The surface this nanobody covers is a patch of largely greasy β-strands, flanked by loops and a short methionine-rich helix. It belongs to a DUF4412 domain-containing protein from Ignavibacteria. All structures and binding outcomes here come from computation rather than measurement.

The target sequence is: MFNKIKYLIIISMLILIPSSNLCSQTNFEGKVVFQVKNENETNQITYFIKGDKFRIEPQTADKPGGKGVLVYDRKNKMMTMFITERKMYMERPLDLNDKTDTVKKEKTEPYFKITGKTKKIHGYTCENLVFENKGKKGEAWMTKEIGGFLFFRNPRQKPSSDADWKSAIIAENYFPMVISEITDDGKPNVMFEVLELKVENLSNSLFEPPAGYQKFDMSKMMNIGK

The starting nanobody is: QVQLQESGGGLVAAGGSLRLSCAASGNISSIIVRGWYRQAPGKERELVASISSDGGRDYADSVKGRFTISRDNAKNTVYLAMASLKPEDTAVYYCAALVFGLGDILQSGRPFKRYWGQGTQVTVSS

Numbering runs sequentially along each chain, not by an antibody scheme. Substitutions are always in the binder, and each mutant is built on and compared with the working design, the best so far.

Problem: S52 in CDR2 rests on target M218 and S219. In CDR3, R110 grazes target K226 and P111 lies against target G68 and M81. Does the mutant with S52->Y, R110->V and P111->V hold on more tightly?

Solution: Seemingly not; its predicted grip loosens. No reliable pose emerges. Tyrosine may be too bulky beside the helix, but any of the three could be responsible.

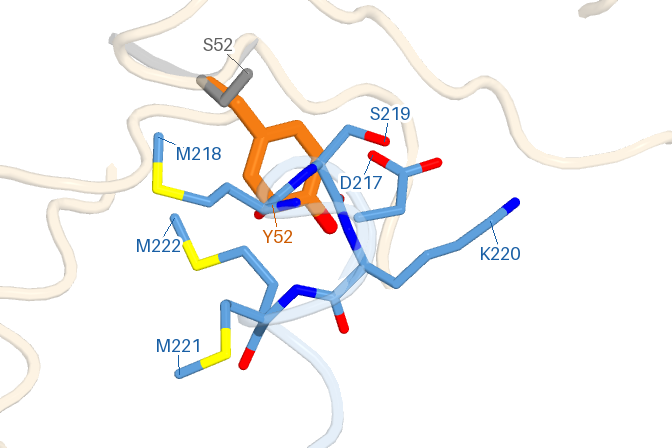
S52->Y, overlaid on the earlier pose near target M218 and S219, with the old side chain gray, the new one orange and target residues blue. The close-ups each come from a single predicted structure, whose polar contacts are dashed; the text follows the consensus of the predictions, so the two can differ.

Problem: S53 in CDR2 brushes target M218, while I105 in CDR3 contacts target P58, L70 and F152. Which way does predicted affinity move with S53->D and I105->F?

Solution: Sharply upward. D53 forms a salt bridge with target R92, and F105 spreads across target I56, P58, G68, V69, L70 and M81. The broad ring probably covers this nonpolar patch better than isoleucine, though the new charge pair may also help. Both join the working design.

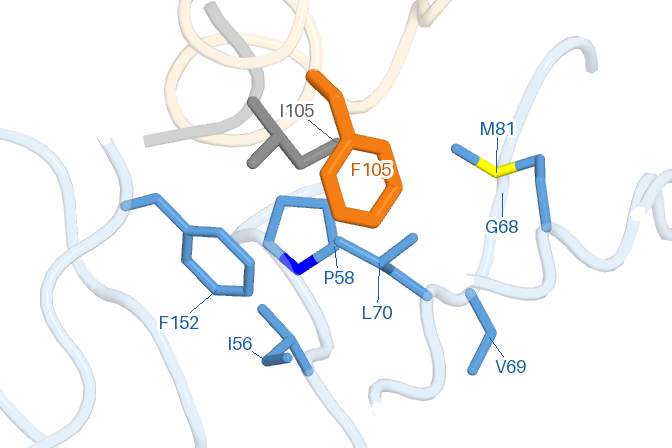
I105->F among target I56, P58, G68, V69, L70 and M81.

Problem: R57 in CDR2 just reaches target S219, and L106 in CDR3 sits on target I45 and F152. Do R57->T and L106->F favour binding or disfavour it?

Solution: They disfavour it, in the prediction. T57 remains marginal, while F106 keeps target I45 and trades F152 for I56. Binder Y37 and L98 also lose contacts around the helix, so the larger ring may disturb the wider fit.

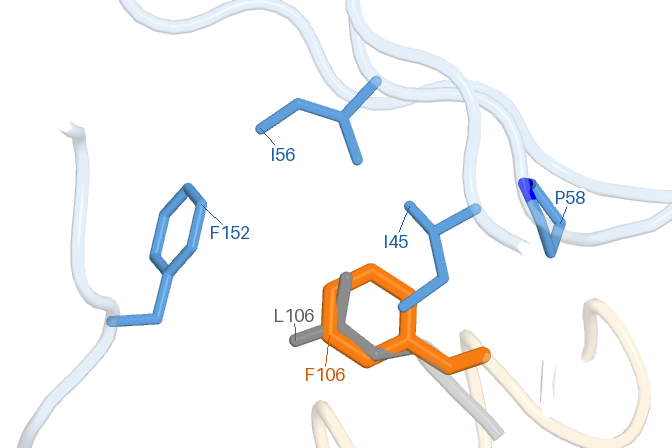
L106->F near target I45, I56 and F152.

Problem: S30 in CDR1 skims target N154, A96 at the base of CDR3 skims target M222, and F105 covers the patch around target L70. Do S30->T, A96->Y and F105->Y make the association less stable?

Solution: Yes, it is predicted to be far less stable, and no trustworthy pose is found. Y105 could bury a hydroxyl in greasy surroundings, or Y96 could crowd the loop's base; this mutant cannot separate the causes.

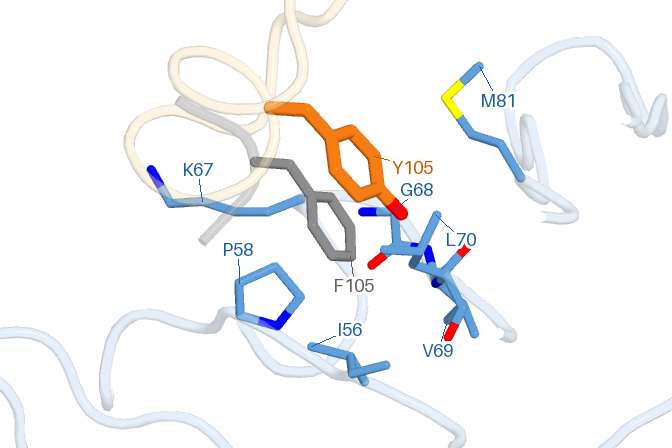
F105->Y beside target P58, G68, V69 and L70.

Problem: N27 in CDR1 hydrogen-bonds to target N154, and F105 spans the patch from target I56 to M81. Does the mutant with N27->L and F105->I grip more tightly?

Solution: Seemingly not; the modelled grip weakens. L27 gives up the hydrogen bond and only brushes target P155, while I105 reaches just P58 and L70. That supports the value of the ring, although the lost bond may share the blame.

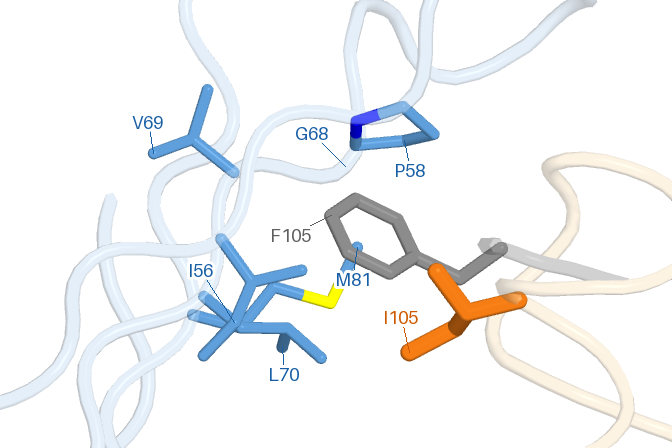
F105->I near target I56, P58, L70 and M81.

Problem: N27 bonds to target N154, and D53 pairs with target R92. Where does predicted affinity go with N27->S and D53->M?

Solution: Downward. S27 finds no lasting partner, and M53 leans on target M218 instead. Two polar links vanish together and some packing around the helix loosens, so neither substitution can be singled out.

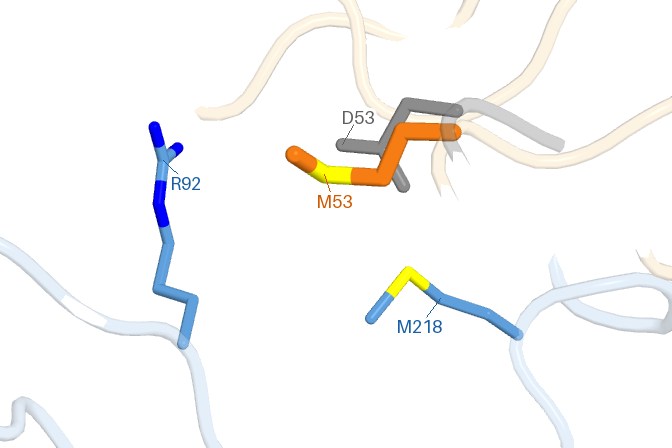
D53->M with target R92 and M218.

Problem: In CDR3, G101 has no stable target contact and P111 touches target M81. Is binding favoured or disfavoured by G101->D and P111->F?

Solution: Favoured, the model says. D101 has no steady partner here either, but F111 lies across target G68, V69, L70, M81 and I83. A second ring covering the nonpolar strands is the likelier explanation. Both substitutions enter the working design.

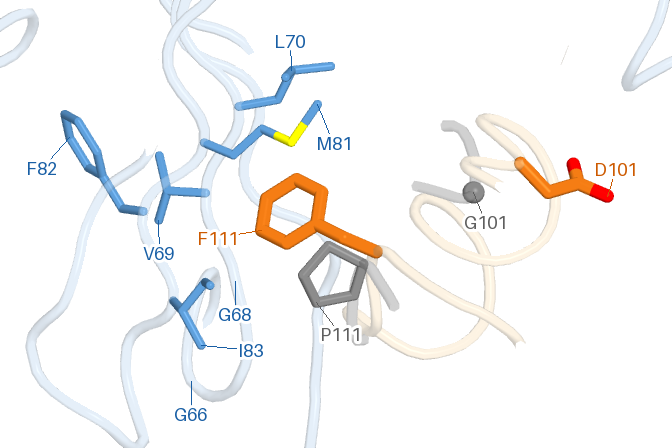
P111->F and G101->D, with target G68, V69, L70, M81 and I83.

Problem: S29 in CDR1 makes a backbone hydrogen bond to target N154 and meets R156 and Q157. Q107 in CDR3 hydrogen-bonds to target E41. Do S29->D and Q107->R destabilise the association?

Solution: No, computed stability is about the same. D29 stays against target R156 and Q157, and R107 only skirts target N38, E41 and N43. Neither new charge forms a salt bridge, which may be why little changes. The working design stands.

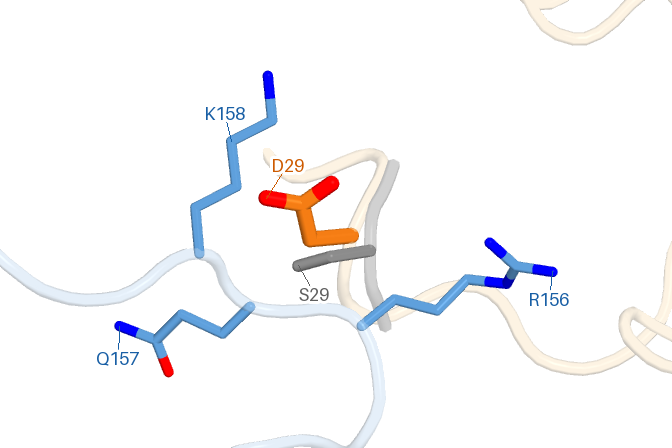
S29->D beside target R156, Q157 and K158.

Problem: Q107 bonds to target E41, F111 covers the strands around target L70, and R114 in CDR3 hydrogen-bonds to the backbone of target M222 and I224. Do Q107->N, F111->Y and R114->L tighten the hold?

Solution: Seemingly not; the predicted hold slackens. The shorter N107 loses target E41, Y111 retains only G68 and M81, and L114 touches M222 but has no side-chain donor for those bonds. Binder G109 also loses its backbone bond to target G68. Any of these losses could matter.

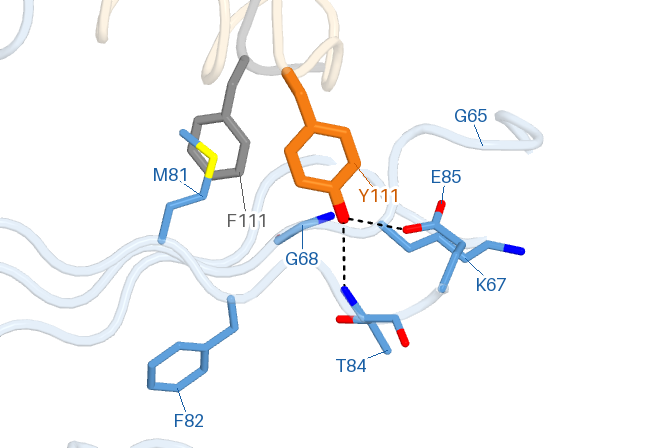
F111->Y near target K67, G68 and M81.

Problem: I32 in CDR1 rests against target R92, F100 in CDR3 against target M81, and Q107 bonds to target E41. Which way do I32->V, F100->L and Q107->R move predicted affinity?

Solution: Upward. V32 settles on target M218, and L100 keeps M81 while adding P155. R107 lies along target E41 and N43, with a backbone hydrogen bond to K63. Since Q107->R brought no gain alongside S29->D, the two smaller side chains may be easing the fit. All three are carried forward.

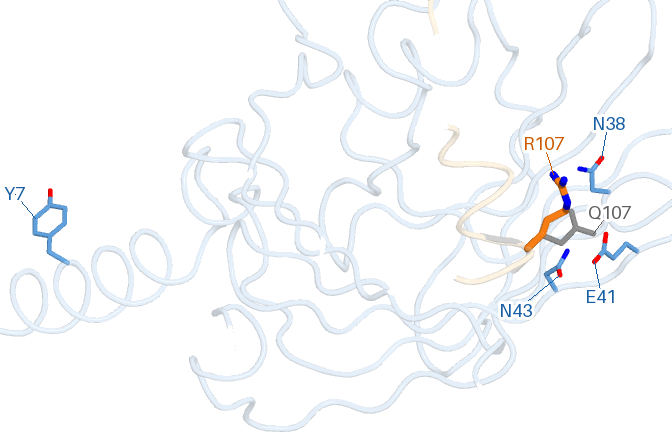
Q107->R near target N38, E41 and N43.

Problem: G109 in CDR3 shares a backbone hydrogen bond with target G68, and F111 covers target G68, V69, L70 and M81. Do G109->A and F111->D help binding or hurt it?

Solution: They are predicted to hurt it badly. The pose shifts, A109 bonds to target G66 instead, and D111 makes no lasting contact. A carboxylate is probably a poor tenant for this greasy spot, and losing glycine's flexibility may add to the damage.

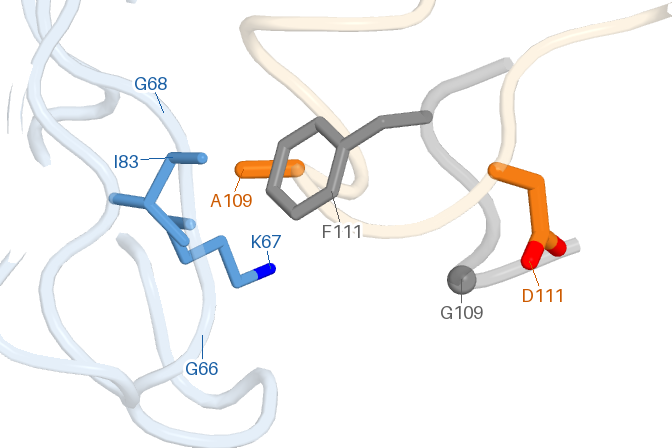
G109->A and F111->D near target G66, G68 and I83, with the old binder overlaid on the new pose.

Problem: R57 grazes target S219, and G103 in CDR3 grazes target N154. Is the association less stable with R57->T and G103->L?

Solution: No, modelled stability hardly changes. T57 stays peripheral, and L103 gains contact with target S12 and F152 to no evident benefit. Neither is kept. The apparent tolerance of R57->T points to L106->F as the likelier culprit when those two were paired.

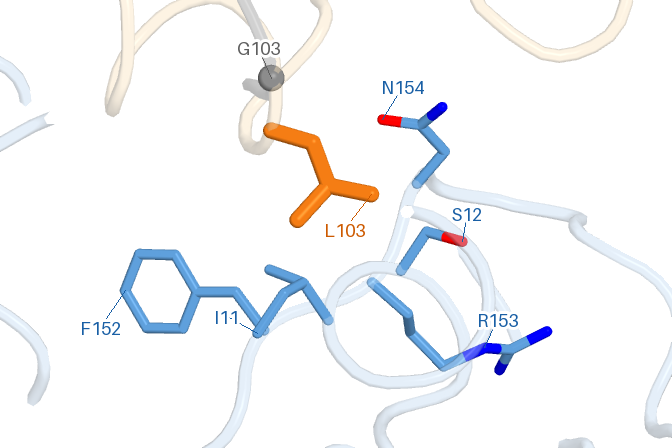
G103->L near target S12, F152 and N154.

Problem: G56 in CDR2 brushes target S219, D101 now hydrogen-bonds to target N154, and F105 covers target P58, G68, V69 and L70. Does the mutant with G56->N, D101->S and F105->N hold on more tightly?

Solution: Seemingly not; its predicted grip is far looser. N56 gains a hydrogen bond to target D217, but S101 loses its partner and N105 scarcely reaches P58. The binder's G109 backbone bond goes too. Leaving the nonpolar patch to a small polar residue is plausibly the main cost.

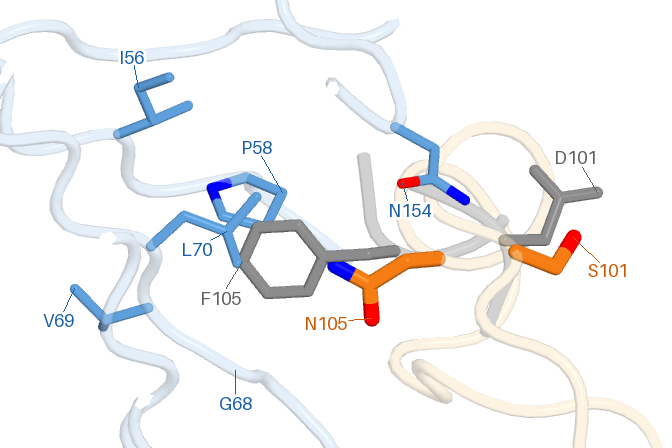
F105->N and D101->S, with target P58, G68, L70 and N154.

Problem: S29 now only skims target P155, R156 and Q157, and G103 skims target N154. How does predicted affinity move with S29->D and G103->L?

Solution: It stays about where it was. D29 rests on target R156 and L103 on target F152. Both have appeared in other neutral mutants, suggesting that extra contact at these edges is worth little. The working design is unchanged.

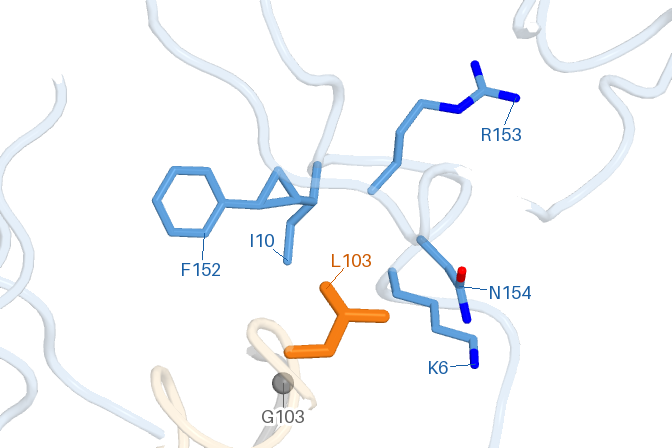
G103->L beside target F152, R153 and N154.

Problem: D53 forms salt bridges with target R92 and R156, and L98 in CDR3 nestles against target M221 and M222. Do D53->W and L98->I favour or disfavour binding?

Solution: Neither, the prediction suggests. I98 keeps both methionines, and W53 lies against target R92 and P93. Tryptophan's broad face may make up for the lost salt bridges, so a negative charge does not appear essential here. Neither substitution is adopted.

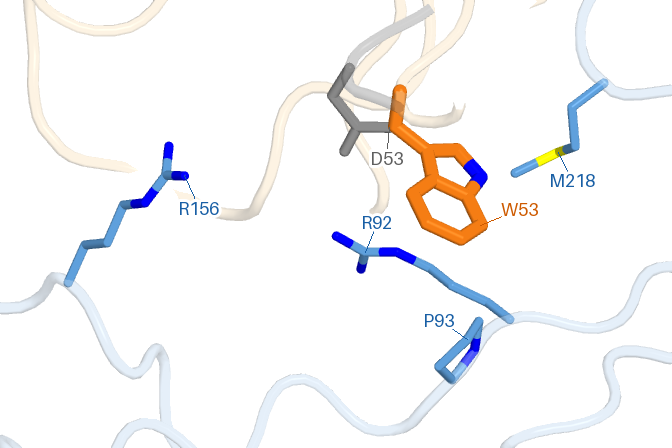
D53->W with target R92, P93 and R156.

Problem: S52 sits against target M218 and S219, and F105 against target P58, G68, V69 and L70. Do S52->E and F105->P make the complex less stable?

Solution: Yes, much less stable by prediction, with no dependable pose. Proline removes the aromatic ring and constrains the loop's backbone, while glutamate puts a longer, charged side chain against the helix. Either could be enough.

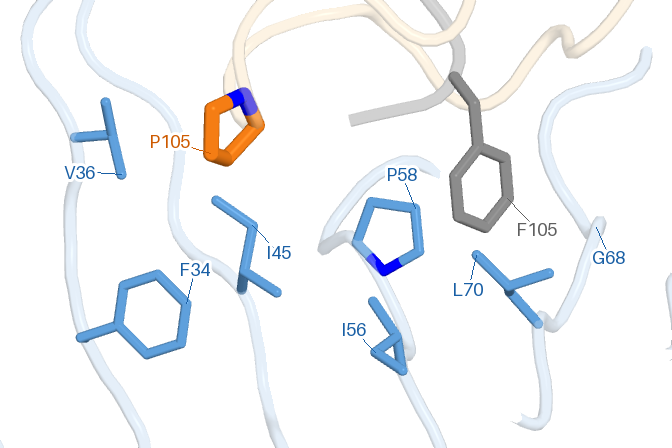
F105->P, overlaid on the earlier pose near target I56, P58, G68 and L70.

The best design overall carries I32->V, S53->D, F100->L, G101->D, I105->F, Q107->R and P111->F. It is predicted to bind far better than the start, though its modelled interface is only moderately confident.

Its sequence is: QVQLQESGGGLVAAGGSLRLSCAASGNISSIVVRGWYRQAPGKERELVASISDDGGRDYADSVKGRFTISRDNAKNTVYLAMASLKPEDTAVYYCAALVLDLGDFLRSGRFFKRYWGQGTQVTVSS

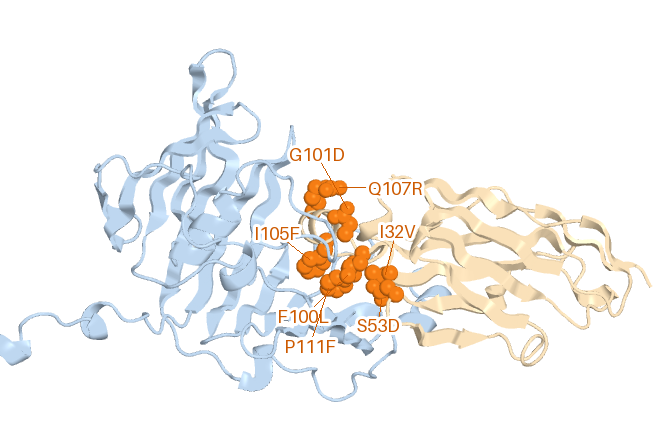
The whole final complex, with the target pale blue, the binder pale orange and side chains that differ from the start as orange spheres.

Above all, the predictions favour phenylalanine at binder positions 105 and 111, covering the target's nonpolar patch at P58, G68, V69, L70 and M81. Binder L100, L106 and F112 extend that greasy cover, and G109 ties the loop to the backbone of target G68. The target's methionine-rich helix suits hydrophobic partners at binder 32, 33, 47 and 98, with a small serine at 52 and backbone hydrogen bonds from Y37, S50 and R114.

Around the rim, the models favour binder D53 facing target R92 and R156, though tryptophan seems tolerated, along with D101 by target N154 and R107 along target E41 and N43. The changes tried at binder 29, 57 and 103 appear to offer little. Because substitutions came in groups, individual blame is uncertain, but the predictions argue against polar or smaller residues at 105 and 111, tyrosine included, and against extra bulk at 52 or 106.